Scientist: The target is DNA-directed RNA polymerase subunit Rpo11: MNLKVLKKTEDELRIEFEGERHTLLNLLRSELLEDERVVIATYDAKFPIMDNPVFRLKTRGVDPLDVIRDASARIADLCDEFLREYEEAVR

The starting antibody Fv, numbered sequentially along each chain, is: VH: EVKLVESGPELKKPGETVKISCKASGFTFTDGYMNWVKQAPGKGLKWMGWIDTETGEPTYADDFKGRFAFSLETSASTAYLQINNLKNEDTATYFCARGADNSTLMAYWGQGTTLTVSS VL: DIVMTQAPATLSVTPGDRVSLSCRASQSIYRALYWYQQKSHESPRLLLKYASESLSGIPSRFSGSGSGSDFTLTINSVEPEDVGMYYCQNLYRLPYTFGGGTKLEIK

Computed backbone of the complex, before any changes:
Amino acid sequence: MNLKVLKKTEDELRIEFEGERHTLLNLLRSELLEDERVVIATYDAKFPIMDNPVFRLKTRGVDPLDVIRDASARIADLCDEFLREYEEAVR
Amino acid sequence: EVKLVESGPELKKPGETVKISCKASGFTFTDGYMNWVKQAPGKGLKWMGWIDTETGEPTYADDFKGRFAFSLETSASTAYLQINNLKNEDTATYFCARGADNSTLMAYWGQGTTLTVSS
Amino acid sequence: DIVMTQAPATLSVTPGDRVSLSCRASQSIYRALYWYQQKSHESPRLLLKYASESLSGIPSRFSGSGSGSDFTLTINSVEPEDVGMYYCQNLYRLPYTFGGGTKLEIK
């Protein structure tokens, strides 16, 4: 996975992702939008002729990287829960 | 050099109003949040809330909804804390704190403004 | 509101000791926890961010560990200048509450 940090401030992060990351970006965006610390979580792949997708995160004063780390941990928890429930269902 | 300088000590009576200033320098003022933190004498730190320096929108912790107002003077890179109808329990040191261009919340603190409210 | 509970309230130590300060959150805050030092008559100083991340200018004897609801600040070899109050802060959910603090003293 190749990424380029385009902007980083105390409450905003913009990242350009090289290659197709739509599944990951959609999952991350969905999880981030449920976080009350998040003002904006979007990515833009419009008119892909010219551009890699750019992910934009603006937070309510908390380090955007920490908010992403928390969201990633929640995604991991969801995956663990799914695996546990799947294993119970197929016993 | 990132720097936050607060206004000097205040001595007030109950019922009065105080306005504490926090002047920022050495970084972009409008790209973050200015936090306010209360510390009563001999007590710990209490987060009061913050103000978005881009939009001017304040957020208050529940205990600080009402008599407390955060505001900005962007042209002077200054944030303000106003406390109306002062009470004895408002006696405390008030800190401003924020991050700077690298997103580290509350990495930089003012020196604190001591407020004494007494009859 | 997330309640941050710190223990012990006071810790008396000898220079060179390895010490640990506890911070417990009333619910999981994952790793969204900051540690601060406040020396007498001074403003707080950020020691560690995101539970364990070092900051430039902070002595390497300070380290953090933990996740979820239980966190520890460790001072590997206490020095006399470390005397003061230590606070943890929740940054997972508003309001961003502080713990009650631990006072570090030299015997």
């Amino acid at each position: 996975m190749n990424l380029k940090v385009l902007k980083k401030t105390e409450d905003e992060l913009r990242i350009e992702f090289e290659g197709e990351r739509h599944t990951l970006l959609n999952l991350l965006r969905s999880e981030l939008l449920e976080d009350e610390r998040v003002v904006i979580a979007t990515y833009d792949a419009k008119f892909p002729i010219m551009d890699n997708p750019v992910f934009r995160l603006k937070t309510r004063g908390v380090d955007p990287l920490d908010v992403i780390r928390d969201a990633s941990a929640r995604i991991a928890d969801l995956c663990d829960e799914f695996l546990r429930e799947y294993e119970e269902a197929v016993r | 050099e990132v720097k936050l300088v607060e206004s000097g000590p205040e001595l007030k009576k109950p019922g009065e109003t105080v306005k504490i200033s926090c002047k920022a320098s050495g970084f972009t003022f409008t790209d973050g949040y200015m936090n306010w933190v209360k510390q009563a004498p001999g007590k710990g730190l209490k987060w009061m809330g913050w103000i978005d320096t881009e939009t001017g929108e304040p957020t208050y912790a529940d205990d600080f909804k009402g008599r407390f107002a955060f505001s900005l003077e962007t042209s002077a890179s200054t944030a303000y804390l106003q406390i109306n109808n002062l009470k004895n329990e408002d006696t405390a040191t008030y800190f401003c704190a924020r991050g700077a261009d690298n997103s580290t919340l509350m990495a930089y603190w003012g020196q604190g403004t001591t407020l004494t409210v007494s009859s | 509101d997330i309640v941050m509970t710190q223990a012990p309230a006071t810790l008396s130590v000898t220079p060179g000791d390895r010490v640990s300060l506890s911070c417990r959150a009333s619910q999981s805050i994952y790793r969204a926890l900051y540690w601060y030092q406040q020396k007498s008559h001074e403003s707080p100083r950020l020691l560690l961010k995101y539970a364990s991340e070092s900051l430039s200018g902070i002595p390497s004897r300070f380290s953090g560990s933990g996740s979820g609801s239980d966190f520890t600040l460790t001072i590997n070899s206490v020095e006399p200048e470390d005397v003061g109050m230590y606070y943890c802060q929740n940054l997972y959910r508003l309001p961003y509450t502080f713990g009650g603090g631990t006072k570090l003293e030299i015997k």

Every structure and outcome here is computed, and none of the binders has been made or measured.

What does VH G32P + VH R98H + VL E53L do?

Colleague: It is predicted to be very damaging. VH R98 in CDR-H3 originally forms a salt bridge with target E10, which VH G32 in CDR-H1 only grazes. VL E53 in CDR-L2 pairs with target R69, though it also lies near the like-charged D66. The variant cannot be placed reliably on the target, plausibly because two charge pairs are disrupted. The start remains the running best.

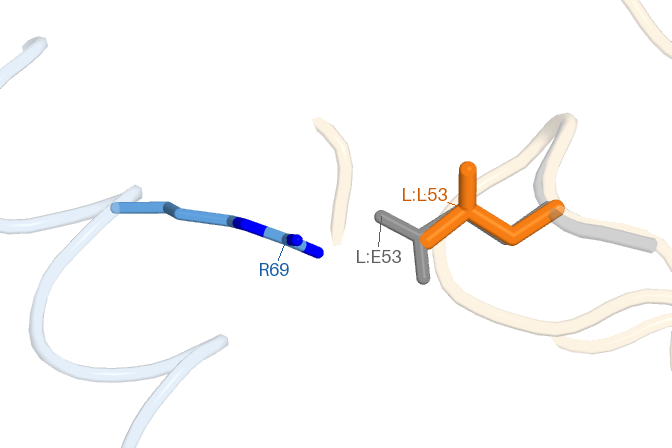
VL E53L is overlaid on the earlier pose near target R69, with the old side chain gray, the new one orange and the target blue. Throughout, dashed lines are the polar contacts of just the one model drawn; some don't hold up in repeat predictions, and the text doesn't count them.

Scientist: And VH S103N + VL Y50D + VL R93N?

Colleague: That is expected to hurt badly, and its binding geometry is uncertain. VL Y50 in CDR-L2 rests against target D66 and R69 and hydrogen-bonds to D70, so an aspartate there would probably be repelled. VL R93 in CDR-L3 gives up the charge that pairs with target E36, while VH S103 in CDR-H3 has only a faint contact with target E10 to lose.

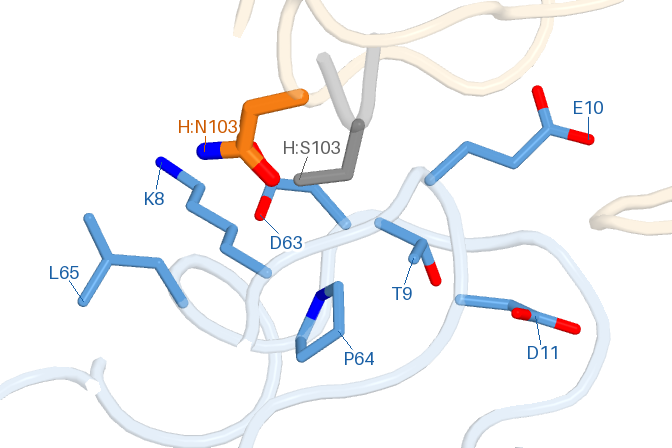
VH S103N is superimposed on the earlier pose, with target residues including K8, T9, E10 and D11.

Scientist: What about VH R98S alone?

Colleague: The predicted effect is negative, with no dependable pose. Serine is short and neutral and cannot replace the salt bridge to target E10. Since nothing else changes, this points to a real role for the arginine.

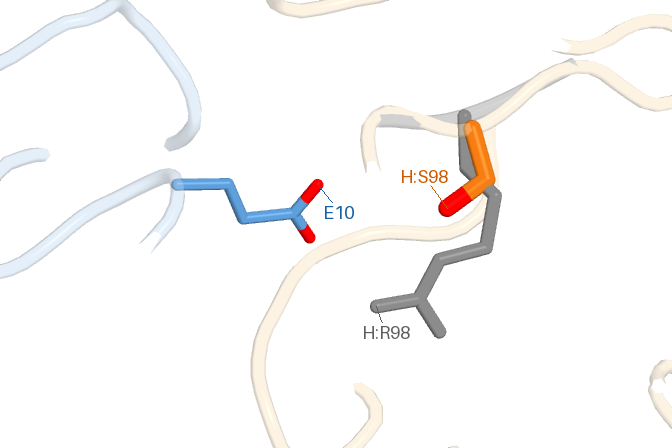
VH R98S is laid onto the earlier pose beside target E10.

Scientist: How does VL A32S, in CDR-L1, fare?

Colleague: It is computed to be favorable and becomes the running best. Alanine only brushes target R37 and D70, whereas serine hydrogen-bonds to both. A hydroxyl can both donate and accept, which seems to suit a spot between a basic and an acidic side chain.

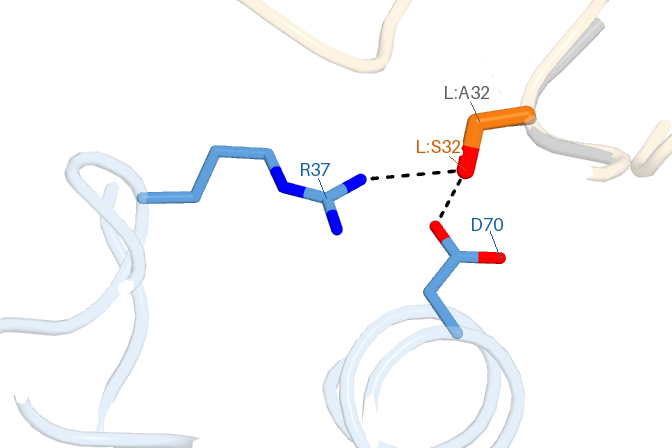
VL A32S is shown with target R37 and D70.

Scientist: On that background, what of VH N102Y + VL Y30D + VL Y92E?

Colleague: This variant is far less likely to bind, by the model, and cannot be positioned with confidence. VL Y30 in CDR-L1 lies against target A73 and R74 and hydrogen-bonds to D77. VL Y92 in CDR-L3 covers target R37 and D70 and hydrogen-bonds to R74. Replacing both rings with acids likely sacrifices packing and brings negative charge near the target's aspartates. VH N102 in CDR-H3 only skims target E10, and its share is unknown.

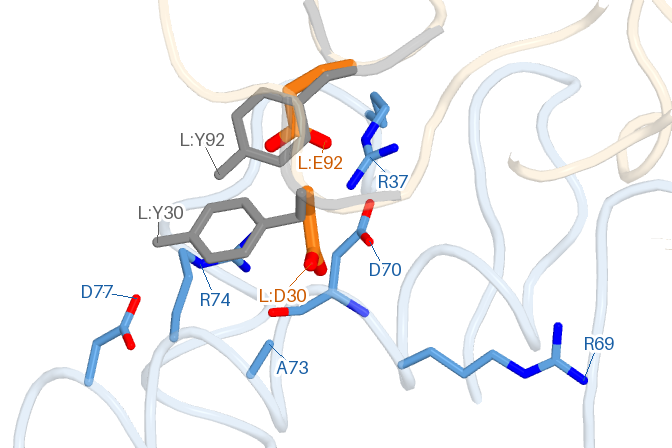
VL Y92E + VL Y30D is overlaid on the earlier pose near target R37, D70, A73, R74 and D77.

Scientist: And VH N102D by itself?

Colleague: It is predicted to be tolerated, without gain, so it is not kept. Asparagine grazes target E10, and aspartate grazes both K8 and E10 without forming a salt bridge to the lysine.

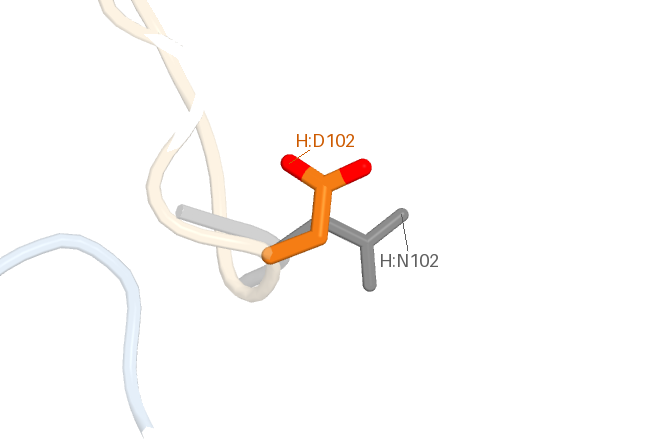
VH N102D is shown with no target residue near enough to draw.

Scientist: What happens with VH T59W in CDR-H2?

Colleague: The predicted effect is neutral, and threonine stays. It lightly touches target R60, while tryptophan finds no lasting partner. Elsewhere, VH Y33 gains a hydrogen bond to the backbone of target T59 and VL Y96 settles against target R37, but VH A100 loses its backbone hydrogen bond to target E10. These shifts may cancel.

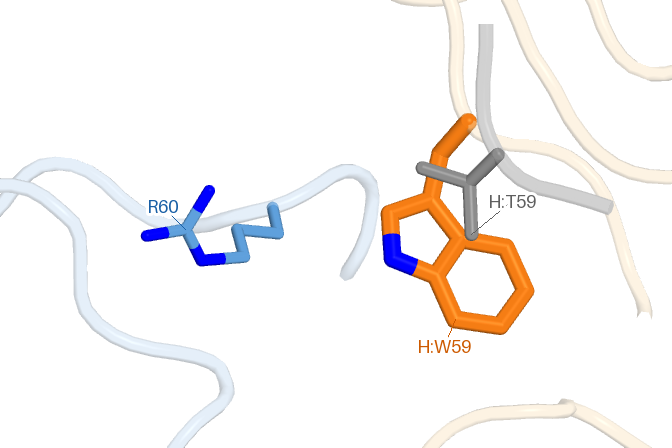
VH T59W appears beside target R60.

Scientist: Within CDR-H3, what about VH A100R + VH D101H + VH T104M?

Colleague: The set is computed to be unfavorable. At VH position 100, the backbone hydrogen bond to target E10 fades to a glancing contact. VH H101 packs against target E10, where aspartate only brushes T9 and E10, and VH position 104 has no steady contact either way. VH N102 gains contacts with target D11 and VL Y30 with target D70, so the contacts do not readily explain the decline.

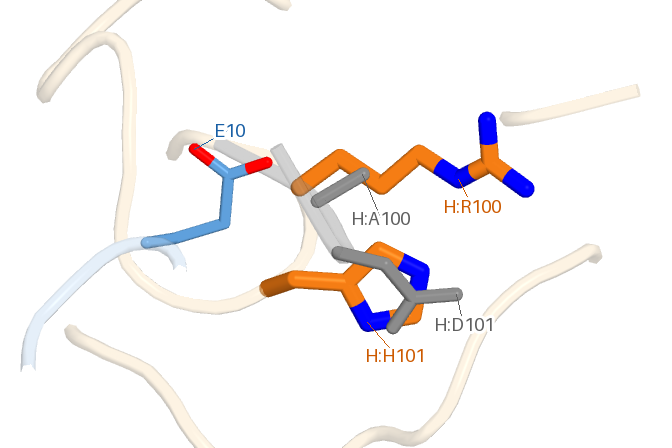
VH D101H + VH A100R is shown with target E10.

Scientist: And VH W50L, in CDR-H2?

Colleague: It is expected to help, and joins VL A32S in the running best. Leucine packs against target R60, as tryptophan does. VH D31 now meets target T9, and VH Y33 rests on target T59 and hydrogen-bonds to its backbone, although VH A100 loses its bond to target E10. The smaller side chain may let CDR-H1 settle closer.

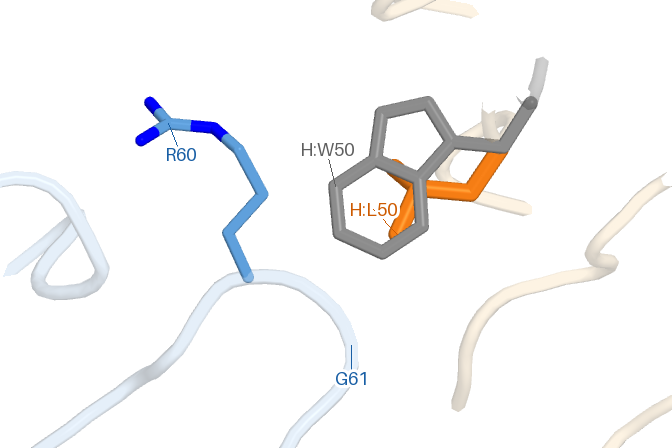
VH W50L is drawn with target R60 and G61.

Scientist: What does VH D31H do in CDR-H1?

Colleague: The variant is about as likely to bind as the running best, by the model, and is set aside. Packing against target T9 gives way to light contact with E10 and D11. A new bond between the backbones of VH D101 and target E10 may compensate.

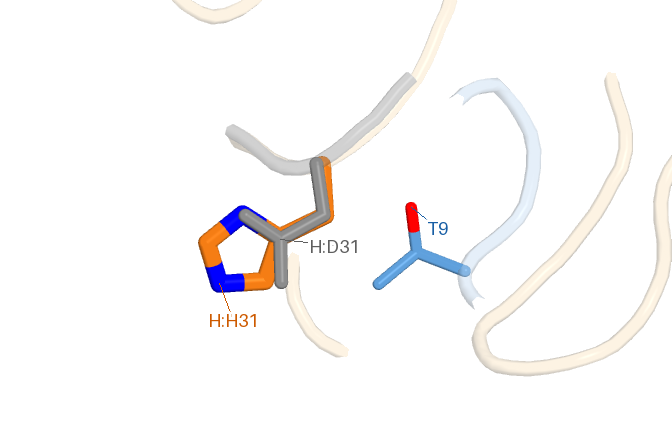
VH D31H appears near target T9.

Scientist: And VH D101S?

Colleague: It is expected to make little difference, so the running best stands. The aspartate has no stable contact in this design, and serine merely skims target K8, T9 and E10.

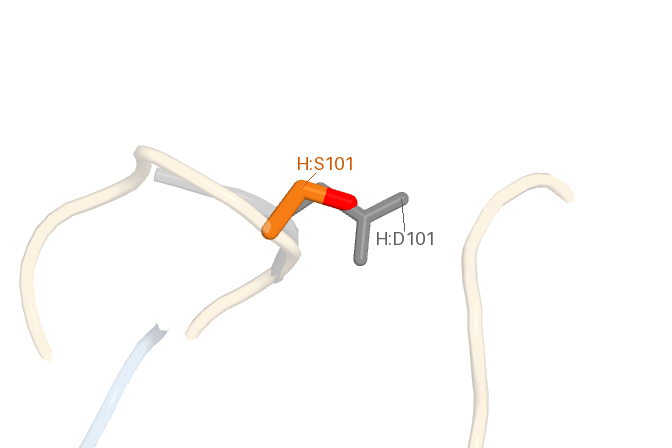
VH D101S is shown without target residues, none being close enough.

Scientist: How about VH D31N + VH G99V + VL Y92W?

Colleague: Together they are predicted to be damaging. Tryptophan at VL position 92 preserves the packing and the backbone bond to target R37, but loses tyrosine's hydrogen bond to target R74. In CDR-H3, VH V99 lacks glycine's backbone bond to target E10, while VH N31 still rests on target T9. Elsewhere, VH E54 approaches the like-charged target E12 and VH L105 leaves target G61. New contacts, VL K49 with target D63 and VH D101 with target E10, apparently fall short. No single mutation can be blamed.

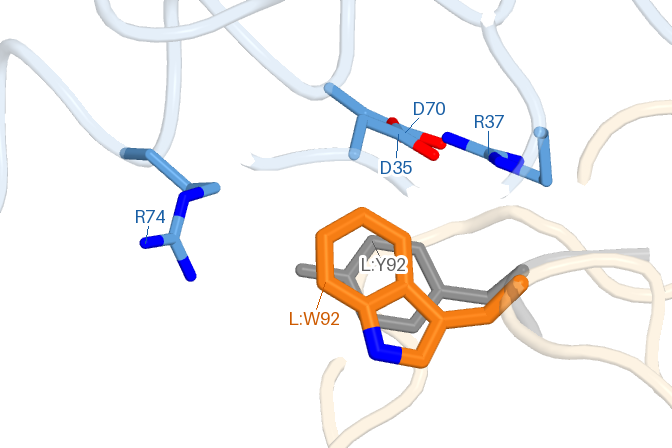
VL Y92W is shown among target D35, R37, D70 and R74.

Scientist: What comes of VH D52A + VH T55W + VL Y50K?

Colleague: The predicted effect is strongly negative, and no trustworthy pose emerges. In CDR-H2, alanine removes the salt bridge from VH D52 to target K58, and tryptophan adds bulk where VH T55 just reaches that lysine. Lysine at VL position 50 might suit target D66 and D70 in charge, but it lacks the ring and would also face target R69.

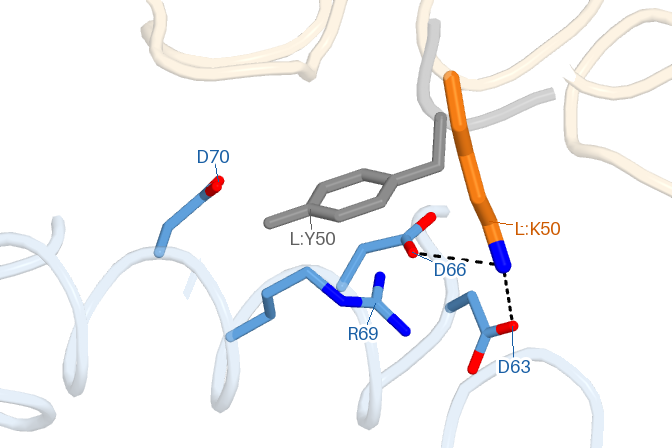
VL Y50K is laid onto the earlier pose near target D63, D66, R69 and D70.

Scientist: And VH D31E?

Colleague: It is computed to be neutral and is not carried forward. The longer acid trades packing on target T9 for faint contact with T9 and D11, suggesting that this packing matters little.

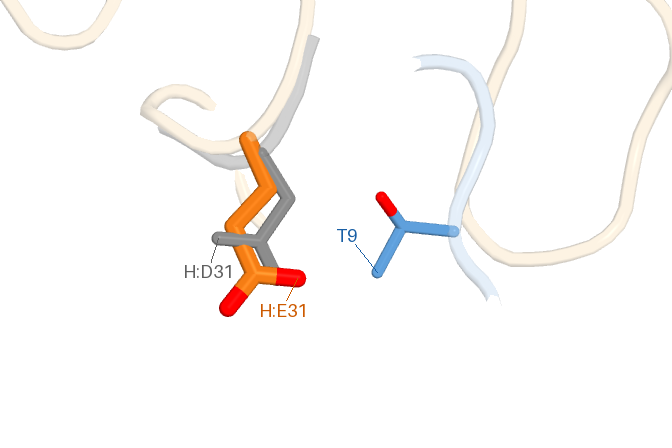
VH D31E is drawn beside target T9.

Scientist: What about VH D31H + VH G99L + VH D101S?

Colleague: That is predicted to be advantageous, and all three enter the running best. VH H31 keeps the packing on target T9, VH S101 grazes target D63, and VH L99 loses glycine's bond to target E10 without finding a steady partner. Around them, VH A100 meets target V62, VH L105 moves from target G61 to E10, and VL K49 forms a salt bridge with target D63, while VH Y33 lets go of target T59. The other two mutations are neutral singly, so the leucine may reshape CDR-H3, but it is never tried alone and the gain belongs to the combination.

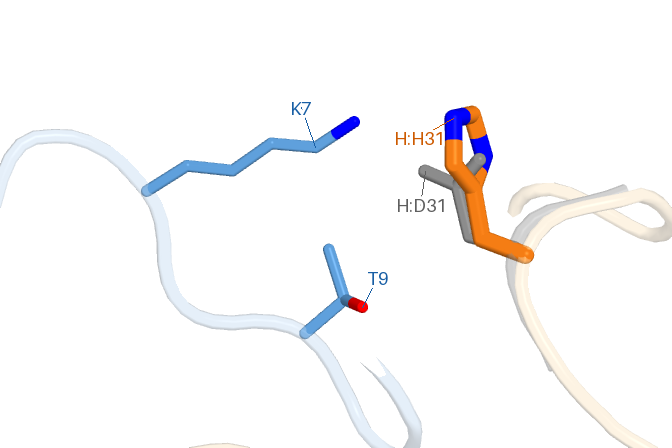
VH D31H is shown with target K7 and T9.

Scientist: And VH Y33D + VL Y50W + VL R93D?

Colleague: The variant is computed to be highly unfavorable, with no reliable placement. VH Y33 in CDR-H1 lies across target D11, K58, R60 and G61, a surface aspartate could hardly cover. Tryptophan lacks the hydroxyl of VL Y50, which hydrogen-bonds to target D70. VL R93 only brushes target E36 by now, but an acid there could be repelled.

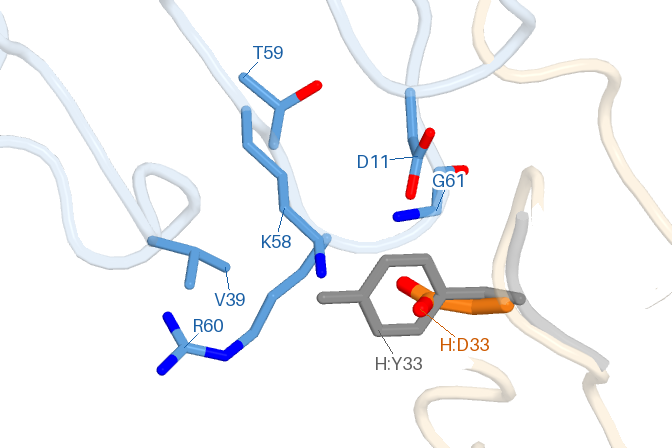
VH Y33D is overlaid on the earlier pose, with target residues including D11, K58, R60 and G61.

Scientist: Which design is best overall?

Colleague: The one carrying VH D31H + VH W50L + VH G99L + VH D101S + VL A32S. It is far more likely to bind than the start, by the model, and its interface is predicted with confidence. Its sequence is: VH: EVKLVESGPELKKPGETVKISCKASGFTFTHGYMNWVKQAPGKGLKWMGLIDTETGEPTYADDFKGRFAFSLETSASTAYLQINNLKNEDTATYFCARLASNSTLMAYWGQGTTLTVSS VL: DIVMTQAPATLSVTPGDRVSLSCRASQSIYRSLYWYQQKSHESPRLLLKYASESLSGIPSRFSGSGSGSDFTLTINSVEPEDVGMYYCQNLYRLPYTFGGGTKLEIK

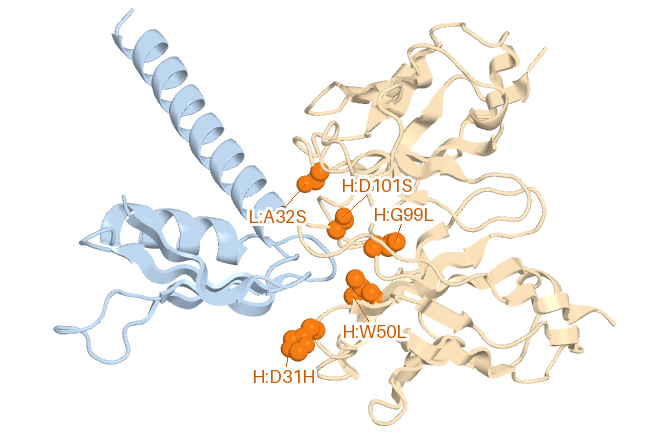
The whole final complex shows the target in pale blue and the binder in pale orange, with side chains that differ from the start as orange spheres.

Scientist: So what does this target want from a binder?

Colleague: The predictions favor matched charges around a set of tyrosines. Arginine at VH position 98, facing target E10, has direct support from a single mutation. The final model also pairs VH D52 and VH E54 with target K58, VL K49 with target D63 and D66, and VL E53 with target R69. VH Y33 covers the target around K58 to G61, while VL Y30, VL Y50 and VL Y92 pack and hydrogen-bond along the target helix from D66 to D77.

They also favor a small hydroxyl at VL position 32, leucine over tryptophan at VH position 50, and VH H31, VH L99 and VH S101 together. Single changes at VH positions 31, 59, 101 and 102 make little difference. They argue against removing the salt bridges or replacing the tyrosines, particularly with acids beside the target's own, although the evidence on the tyrosines comes entirely from combined mutations.